An antibody Fv against a YdeI/OmpD-associated protein

The target was a YdeI/OmpD-associated family protein from Bacteroidota, possibly a single domain of it: MEELIIPEDLDEAFQHYAGSKEYFLGLSKSVKKMMLQWIVLAKRPDTRKKRIDEIAARAAEKDRPKQFQ

The starting design was an antibody Fv: VH: EVKLEESGGGLVQPGGSLKLSCAASGFTIDDYHMSWVRQTPDKRLELVAATIPIIDKTYYPDSVKGRFTISRDRAKNTLYLQMSSLKSEDTAMYYCTRSEYRGARRIDYWGQGTLVTVSA VL: DIVMTQSQKFMSTSVGDRVTVTCKASQNIGKYLAWYQQKPGQSPKGLIYSATTRFSGVPDRFIGSGSGTDFTLTISNVQSGDLAEYFCQQYSSRFFTFGAGTKLELK

Predicted structure:
Amino acid sequence: MEELIIPEDLDEAFQHYAGSKEYFLGLSKSVKKMMLQWIVLAKRPDTRKKRIDEIAARAAEKDRPKQFQ
Amino acid sequence: EVKLEESGGGLVQPGGSLKLSCAASGFTIDDYHMSWVRQTPDKRLELVAATIPIIDKTYYPDSVKGRFTISRDRAKNTLYLQMSSLKSEDTAMYYCTRSEYRGARRIDYWGQGTLVTVSA
Amino acid sequence: DIVMTQSQKFMSTSVGDRVTVTCKASQNIGKYLAWYQQKPGQSPKGLIYSATTRFSGVPDRFIGSGSGTDFTLTISNVQSGDLAEYFCQQYSSRFFTFGAGTKLELK
Repeated sequence: MEELIIPEDLDEAFQHYAGSKEYFLGLSKSVKKMMLQWIVLAKRPDTRKKRIDEIAARAAEKDRPKQFQ
Repeated sequence: EVKLEESGGGLVQPGGSLKLSCAASGFTIDDYHMSWVRQTPDKRLELVAATIPIIDKTYYPDSVKGRFTISRDRAKNTLYLQMSSLKSEDTAMYYCTRSEYRGARRIDYWGQGTLVTVSA
Repeated sequence: DIVMTQSQKFMSTSVGDRVTVTCKASQNIGKYLAWYQQKPGQSPKGLIYSATTRFSGVPDRFIGSGSGTDFTLTISNVQSGDLAEYFCQQYSSRFFTFGAGTKLELK
């Protein structure tokens, strides 16, 4: 199986939300890949930060952005 | 400049109701974890309501669940706490708080507080 | 609920001393621990987050340490302005909770 690389800024965001990284890593490879692609598709730094913040915040609640349910 | 201004506190009889307001400036409340934290006369601090707009969630501890409601007015950039069925143990200074990161739970700003006294 | 215990309610000290305030969590909270300072008549103010990181503008004589269940706030070279109440807070859970506070008094 191919390993996914967590971007440095996403990894930093996980550090502010207890349990978020563990939840994200427990997701299926296809879901993790879609979420990582969603971050990469952000053209603006503001948009990238908002997507990262939502992923980490929802992961702390054992949830994900609605489009990846 | 981040600023949180609470209002709406006062003296109320047991069983009564109050609505607290927290006017926020210098940031958009929908982008942050916002909460109400109270400090009782013995100086104990207790979360009583929280909202995380980015994930569309609210939380209440059992001590106030069903009696307190946190809400927001986006147009006024204002957070509310509707309190009902008030008890003497609800007597406290009520602080509006903001967390540093969106959805993070550590508090980076506290308002000045508004006093609620529940007494016969 | 995660119970935060500050075993000392009061501590007496003198200017220039070094004091250590303790905080114990009822379960492992990792490093999701903050410290707040409250001076008489004022709102609480953030000192430390992530157990060891100072908030902006906090003097380096305030030193947080610990992880898991046992945490400390050390104040070196105590100043008269440090005479306040100190609260720990866990934010590992969405229902964050506070210790009961430790009041630092001048001897």

The site comprised a helical stretch including target Q15 and H16, the following loop at Y17 and A18, and a largely charged helical face from K49 to E61. At the start, CDR-H3 reached H16, Y17, D53 and E61, CDR-H2 lay along E54 to E61, and the light chain met Q15, Y17, A18 and E61.

Binder residues carry H: or L: for the heavy or light chain, numbered sequentially along each, and unprefixed residues are the target's. All structures and binding changes here were computational predictions rather than observations. Each variant was built on and compared with the reference, the best design up to that point.

Variant 1. L:Y32I replaced a CDR-L1 tyrosine that hydrogen-bonded to the backbone of Q15 and rested against Y17 and A18. The mutation was predicted to be harmless, and the starting design remained the reference. The variant could not be placed reliably, so it was unclear how isoleucine made up for the missing ring and hydroxyl.

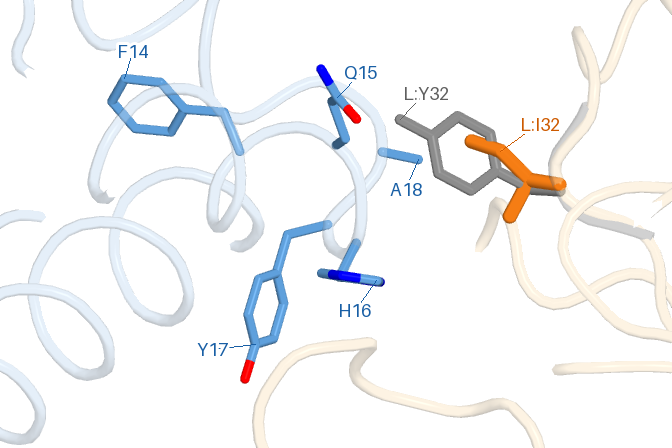
L:Y32I is overlaid on the reference pose near target Q15, Y17 and A18, with the old side chain gray, the new one orange and target residues blue. Throughout, dashed lines are the polar contacts of just the one model drawn; the text goes by what most predictions agree on, which may be fewer bonds.

Variant 2. H:Y101A removed a CDR-H3 ring that leaned on H16. Predicted binding was about the same, and the mutation was not kept. Although the pose was uncertain, the result suggested that this contact contributed little.

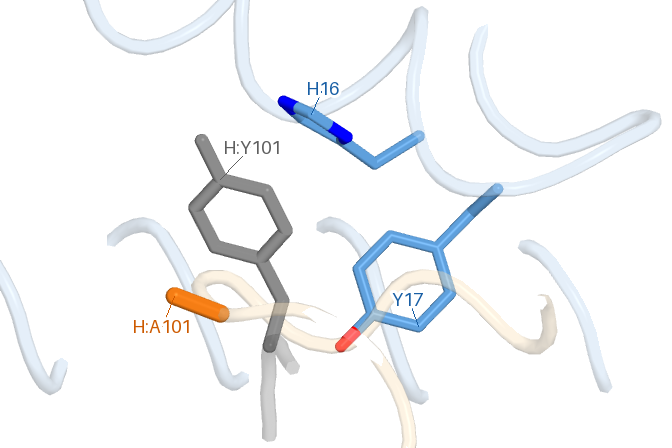
H:Y101A is shown with target H16 and Y17.

Variant 3. H:I55Q put an amide in CDR-H2 where isoleucine had packed against A57 and R58. This was computed to be unfavorable and was dropped. No dependable pose emerged, but the alanine methyl and the arginine's aliphatic stem probably suited a nonpolar partner better.

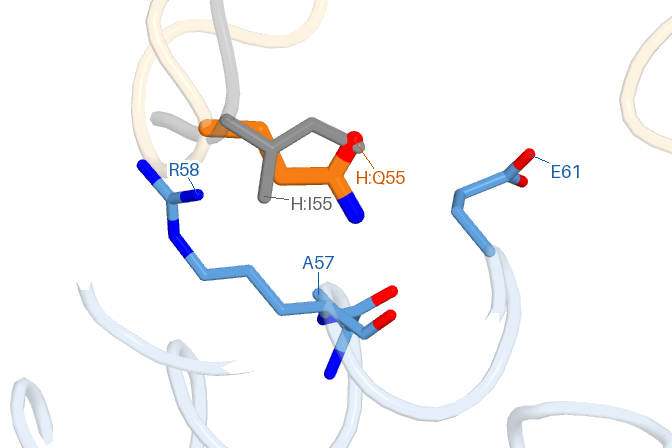
H:I55Q is shown with target A57, R58 and E61.

Variant 4. H:A104L enlarged a CDR-H3 residue whose backbone hydrogen-bonded to Y17. The variant was a poorer predicted binder and was set aside. Its placement was unresolved, though leucine may have been too bulky where the main chain ran so close to the target.

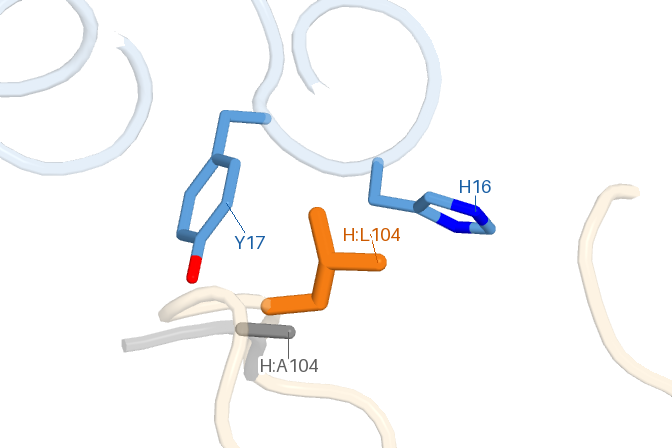
H:A104L is overlaid on the reference pose beside target H16 and Y17.

Variant 5. L:R94K shortened the CDR-L3 side chain that formed a salt bridge with E61, while preserving its charge. The predicted effect was neutral, leaving the reference in place. Lysine only grazed E61, which implied that the bridge had been worth little.

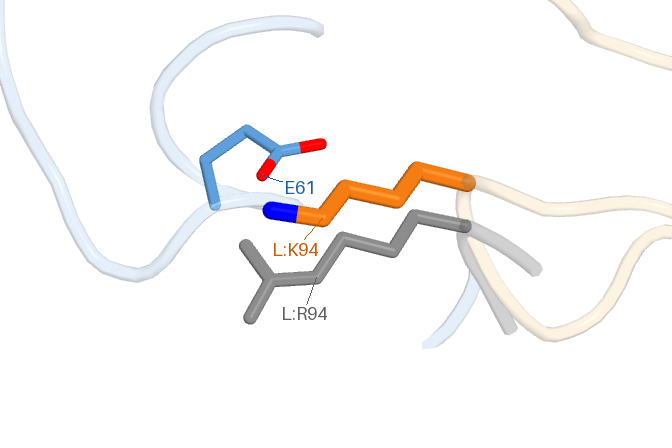
L:R94K is shown with target E61.

Variant 6. H:I55T placed a smaller, hydroxyl-bearing residue at the contact with A57 and R58. It was predicted to diminish binding and was discarded. The pose was again uncertain. Since threonine retained isoleucine's branching, the likely shortfall was nonpolar surface, as with glutamine.

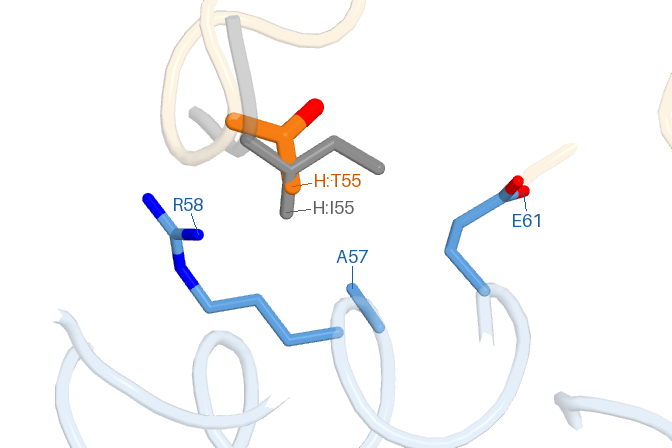
H:I55T is shown with target A57, R58 and E61.

Variant 7. H:G103F altered a CDR-H3 glycine whose backbone bonded to Y17, and L:Y32M replaced the tyrosine lying against Q15, Y17 and A18. Together they left predicted binding essentially unchanged, and neither was retained. Phenylalanine settled on H16, and methionine on H16 and A18. Y17 gained hydrogen bonds to H:H33 and the H:Y101 backbone but lost those to the H:G103 and H:R102 backbones, while H:Y101 left H16. Gains and losses may have cancelled.

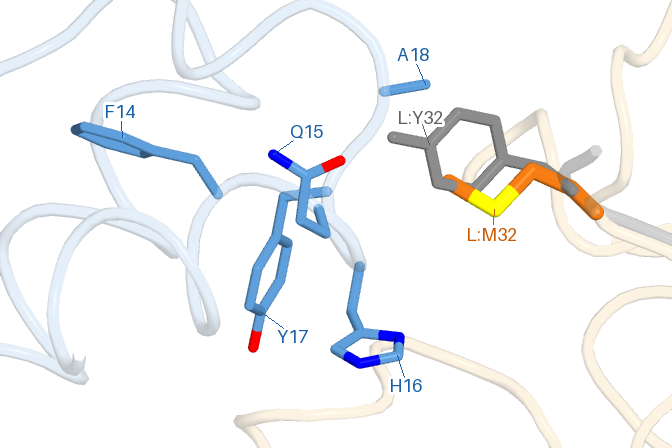
L:Y32M is shown with target Q15, H16, Y17 and A18.

Variant 8. H:R102K changed a CDR-H3 arginine that paired with D53 and bonded to Y17 through its backbone. It was computed to make no real difference, and the reference stood. Lysine's positive charge might have served equally well near D53, but no trustworthy pose confirmed this.

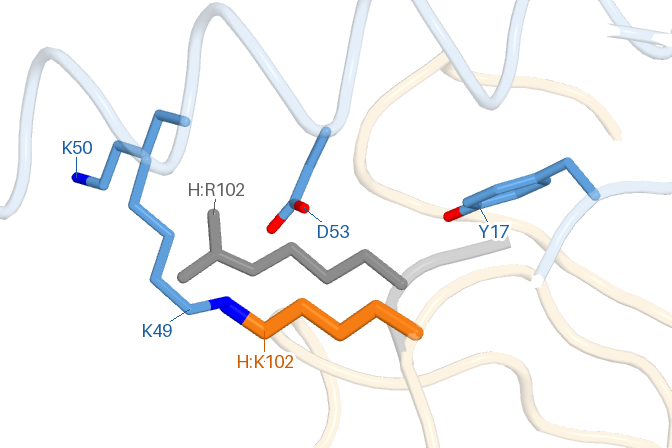
H:R102K is shown with target Y17, K49, K50 and D53.

Variant 9. H:Y101R exchanged the ring on H16 for a positive side chain. The mutation was predicted to be harmless but brought no gain, so it was not adopted. The arginine sat near the similarly charged K49, while H:R102 acquired a salt bridge with E12, possibly offsetting the repulsion.

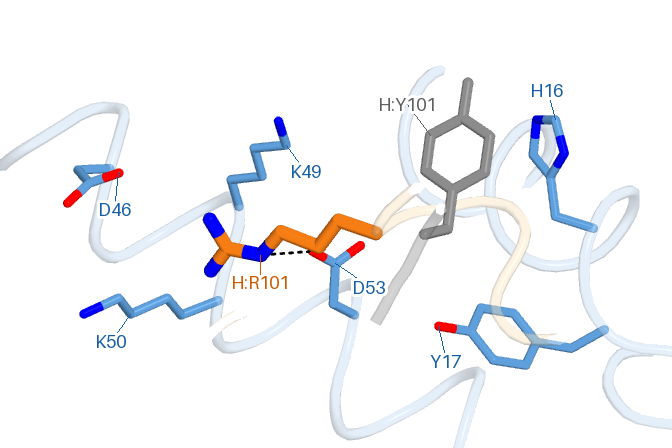
H:Y101R is shown with target H16, Y17, K49 and D53.

Variant 10. H:I55D introduced an acid at the contact with A57 and R58, and L:R94L removed the charge that paired with E61. Predicted binding was weaker, and both were abandoned. The complex could not be modelled with confidence. The loss fitted the earlier polar replacements of H:I55, although the two mutations could not be separated.

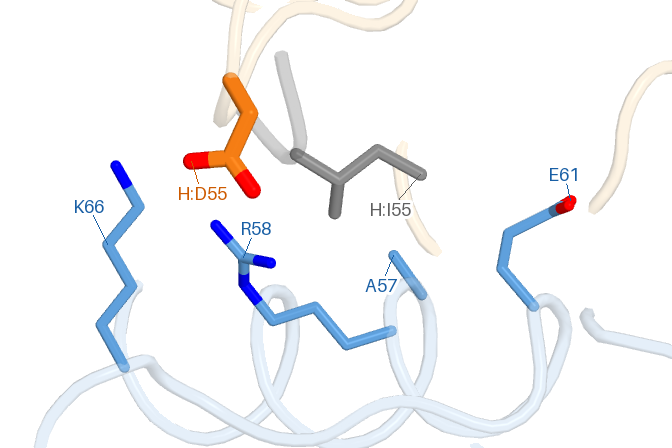
H:I55D is overlaid on the reference pose near target A57, R58 and E61.

Variant 11. H:R105Y replaced a CDR-H3 arginine that formed a salt bridge with E61. It was predicted to boost binding greatly, and this variant became the reference. The tyrosine packed against Y17, which also gained hydrogen bonds to H:H33 and the H:Y101 backbone, in place of those to the H:R102 and H:G103 backbones. H:Y101 moved from H16 to D53. Variant 7 had shown a similar exchange of hydrogen bonds without a net gain, so the new aromatic contact was the likelier cause. Covering a ring can be worth more than an ion pair that competes with water.

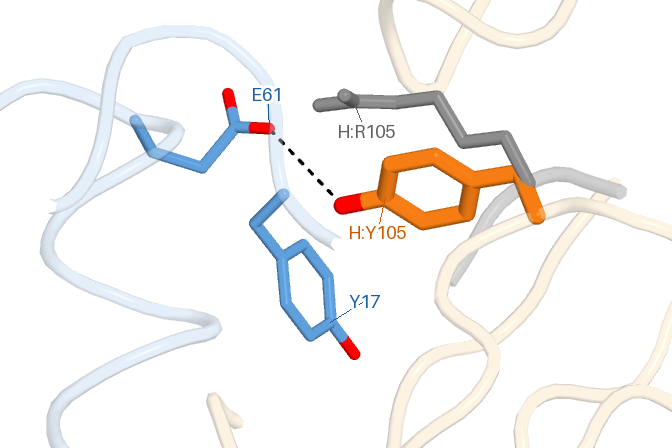
H:R105Y is shown with target Y17 and E61.

Variant 12. H:G103Y filled a position that now had no steady contact, L:K31N changed a CDR-L1 lysine that brushed Q15, and L:R94P replaced the arginine that lay against E61 and paired with it. The combination was a better predicted binder, and all three passed into the new reference. H:Y103 packed on H16, L:N31 made no lasting contact, and L:P94 still touched E61 without a salt bridge. H:R106 lost its hydrogen bond to H16. The ring on H16 or a stiffer CDR-L3 could have helped, but no mutation was isolated.

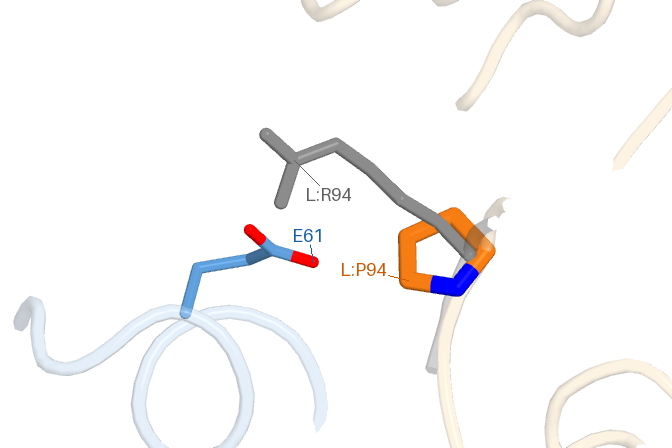
L:R94P is shown with target E61.

Variant 13. H:I52M and H:Y59S both lay in CDR-H2, where the isoleucine had no persistent target contact and the tyrosine rested on E61. The pair was computed to be favorable and was carried into the next reference. Neither new residue touched the target consistently, so the contacts did not explain the gain.

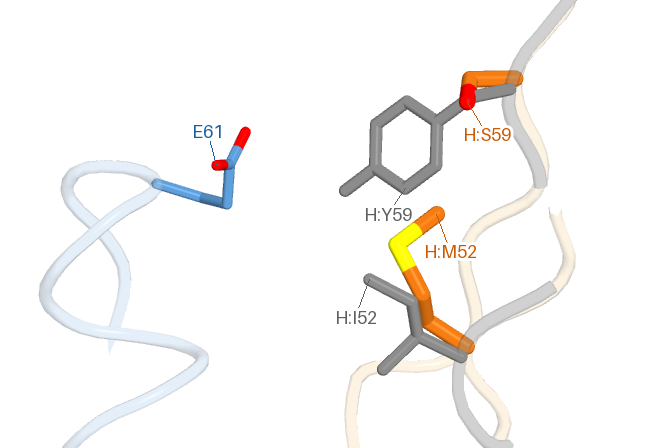
H:Y59S and H:I52M are shown with target E61.

Variant 14. L:Y32V shrank a tyrosine that by now hydrogen-bonded to the backbones of Q15 and A18 and packed on H16, Y17 and A18. Predicted binding was far weaker, so the tyrosine stayed. Valine reached only H16, and L:P94 lost touch with E61. H:A104 gained contact with H16, and L:S92 formed a main-chain hydrogen bond with A18, evidently without compensating. Isoleucine and methionine had been tolerated in the starting design, so either valine was too small or the tyrosine had grown more important as its contacts widened.

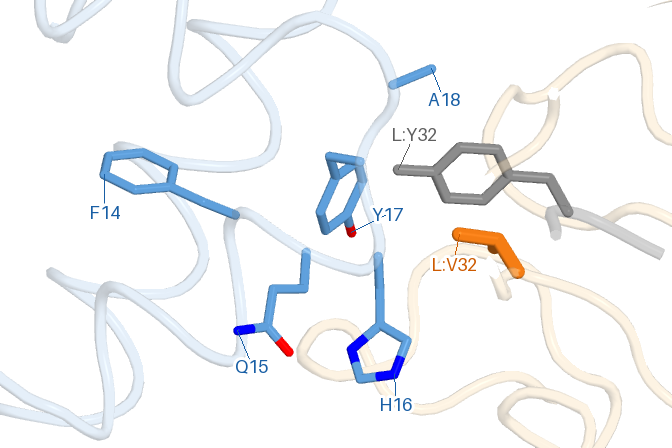
L:Y32V is shown with target Q15, H16, Y17 and A18.

Variant 15. H:Y101W enlarged the residue that packed on D53 and bonded to Y17 through its backbone. H:R102H replaced an arginine that now formed salt bridges with E12 and D53 and lay against A13, and L:S92D put an acid in CDR-L3 where serine skimmed A18. The set was predicted to be very harmful and was rejected. No reliable pose was found. A shorter, mostly neutral histidine would probably have lost the salt bridges, though either other mutation could have contributed.

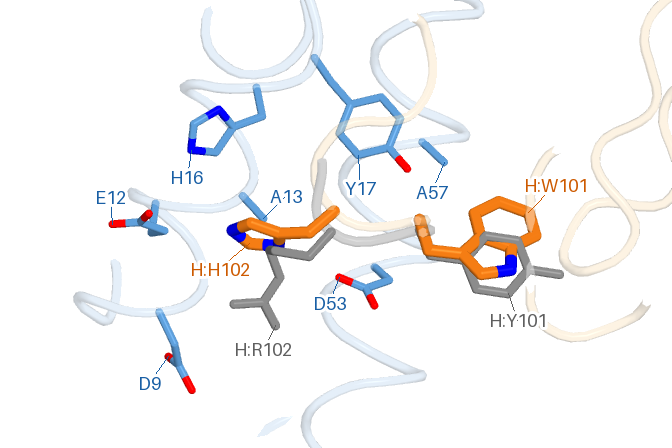
H:R102H and H:Y101W are shown with target E12, A13, Y17 and D53.

Variant 16. H:D56I removed a CDR-H2 salt bridge with R58, and H:R102Q removed the charge between E12 and D53. The variant was a much poorer predicted binder, and the reference was retained. Its pose was uncertain, but lost charge pairing was a plausible cause, with the share of each mutation unknown.

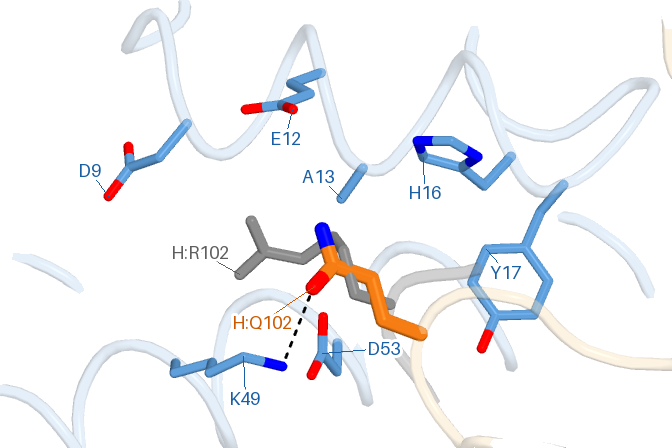
H:R102Q is shown with target E12, A13 and D53.

Variant 13 was the best overall, with a confidently modelled interface and far stronger predicted binding than the start. It carried H:I52M, H:Y59S, H:G103Y, H:R105Y, L:K31N and L:R94P.

Its sequence was: VH: EVKLEESGGGLVQPGGSLKLSCAASGFTIDDYHMSWVRQTPDKRLELVAATMPIIDKTSYPDSVKGRFTISRDRAKNTLYLQMSSLKSEDTAMYYCTRSEYRYAYRIDYWGQGTLVTVSA VL: DIVMTQSQKFMSTSVGDRVTVTCKASQNIGNYLAWYQQKPGQSPKGLIYSATTRFSGVPDRFIGSGSGTDFTLTISNVQSGDLAEYFCQQYSSPFFTFGAGTKLELK

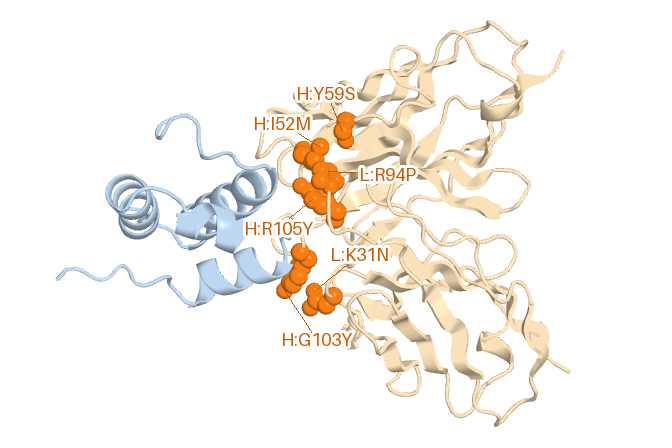
The final complex is shown with the target pale blue, the binder pale orange and the side chains that differ from the start as orange spheres.

The predictions favored aromatic cover around target H16, Y17 and A18. The clearest gain came from H:Y105 against Y17, which was also held by hydrogen bonds to H:H33 and the H:Y101 backbone. L:Y32 supplied both packing and bonds to the target's main chain, and H:Y103 covered H16, though its own benefit was not isolated. A small residue suited H:104, beside Y17.

On the charged helix, the predictions favored nonpolar H:I55 over A57 and R58, next to H:I54 on D53 and E54. They also supported keeping a positive side chain at H:102 for E12 and D53, although its charge was only ever removed alongside other mutations. The acids H:D56 and H:D31 paired with R58 and K50, but neither was tested alone. Salt bridges to E61 appeared dispensable. The changes to avoid were polar residues at H:55, leucine-sized bulk at H:104, valine at L:32 in the refined interface and, probably, loss of the charges at H:102 and H:56.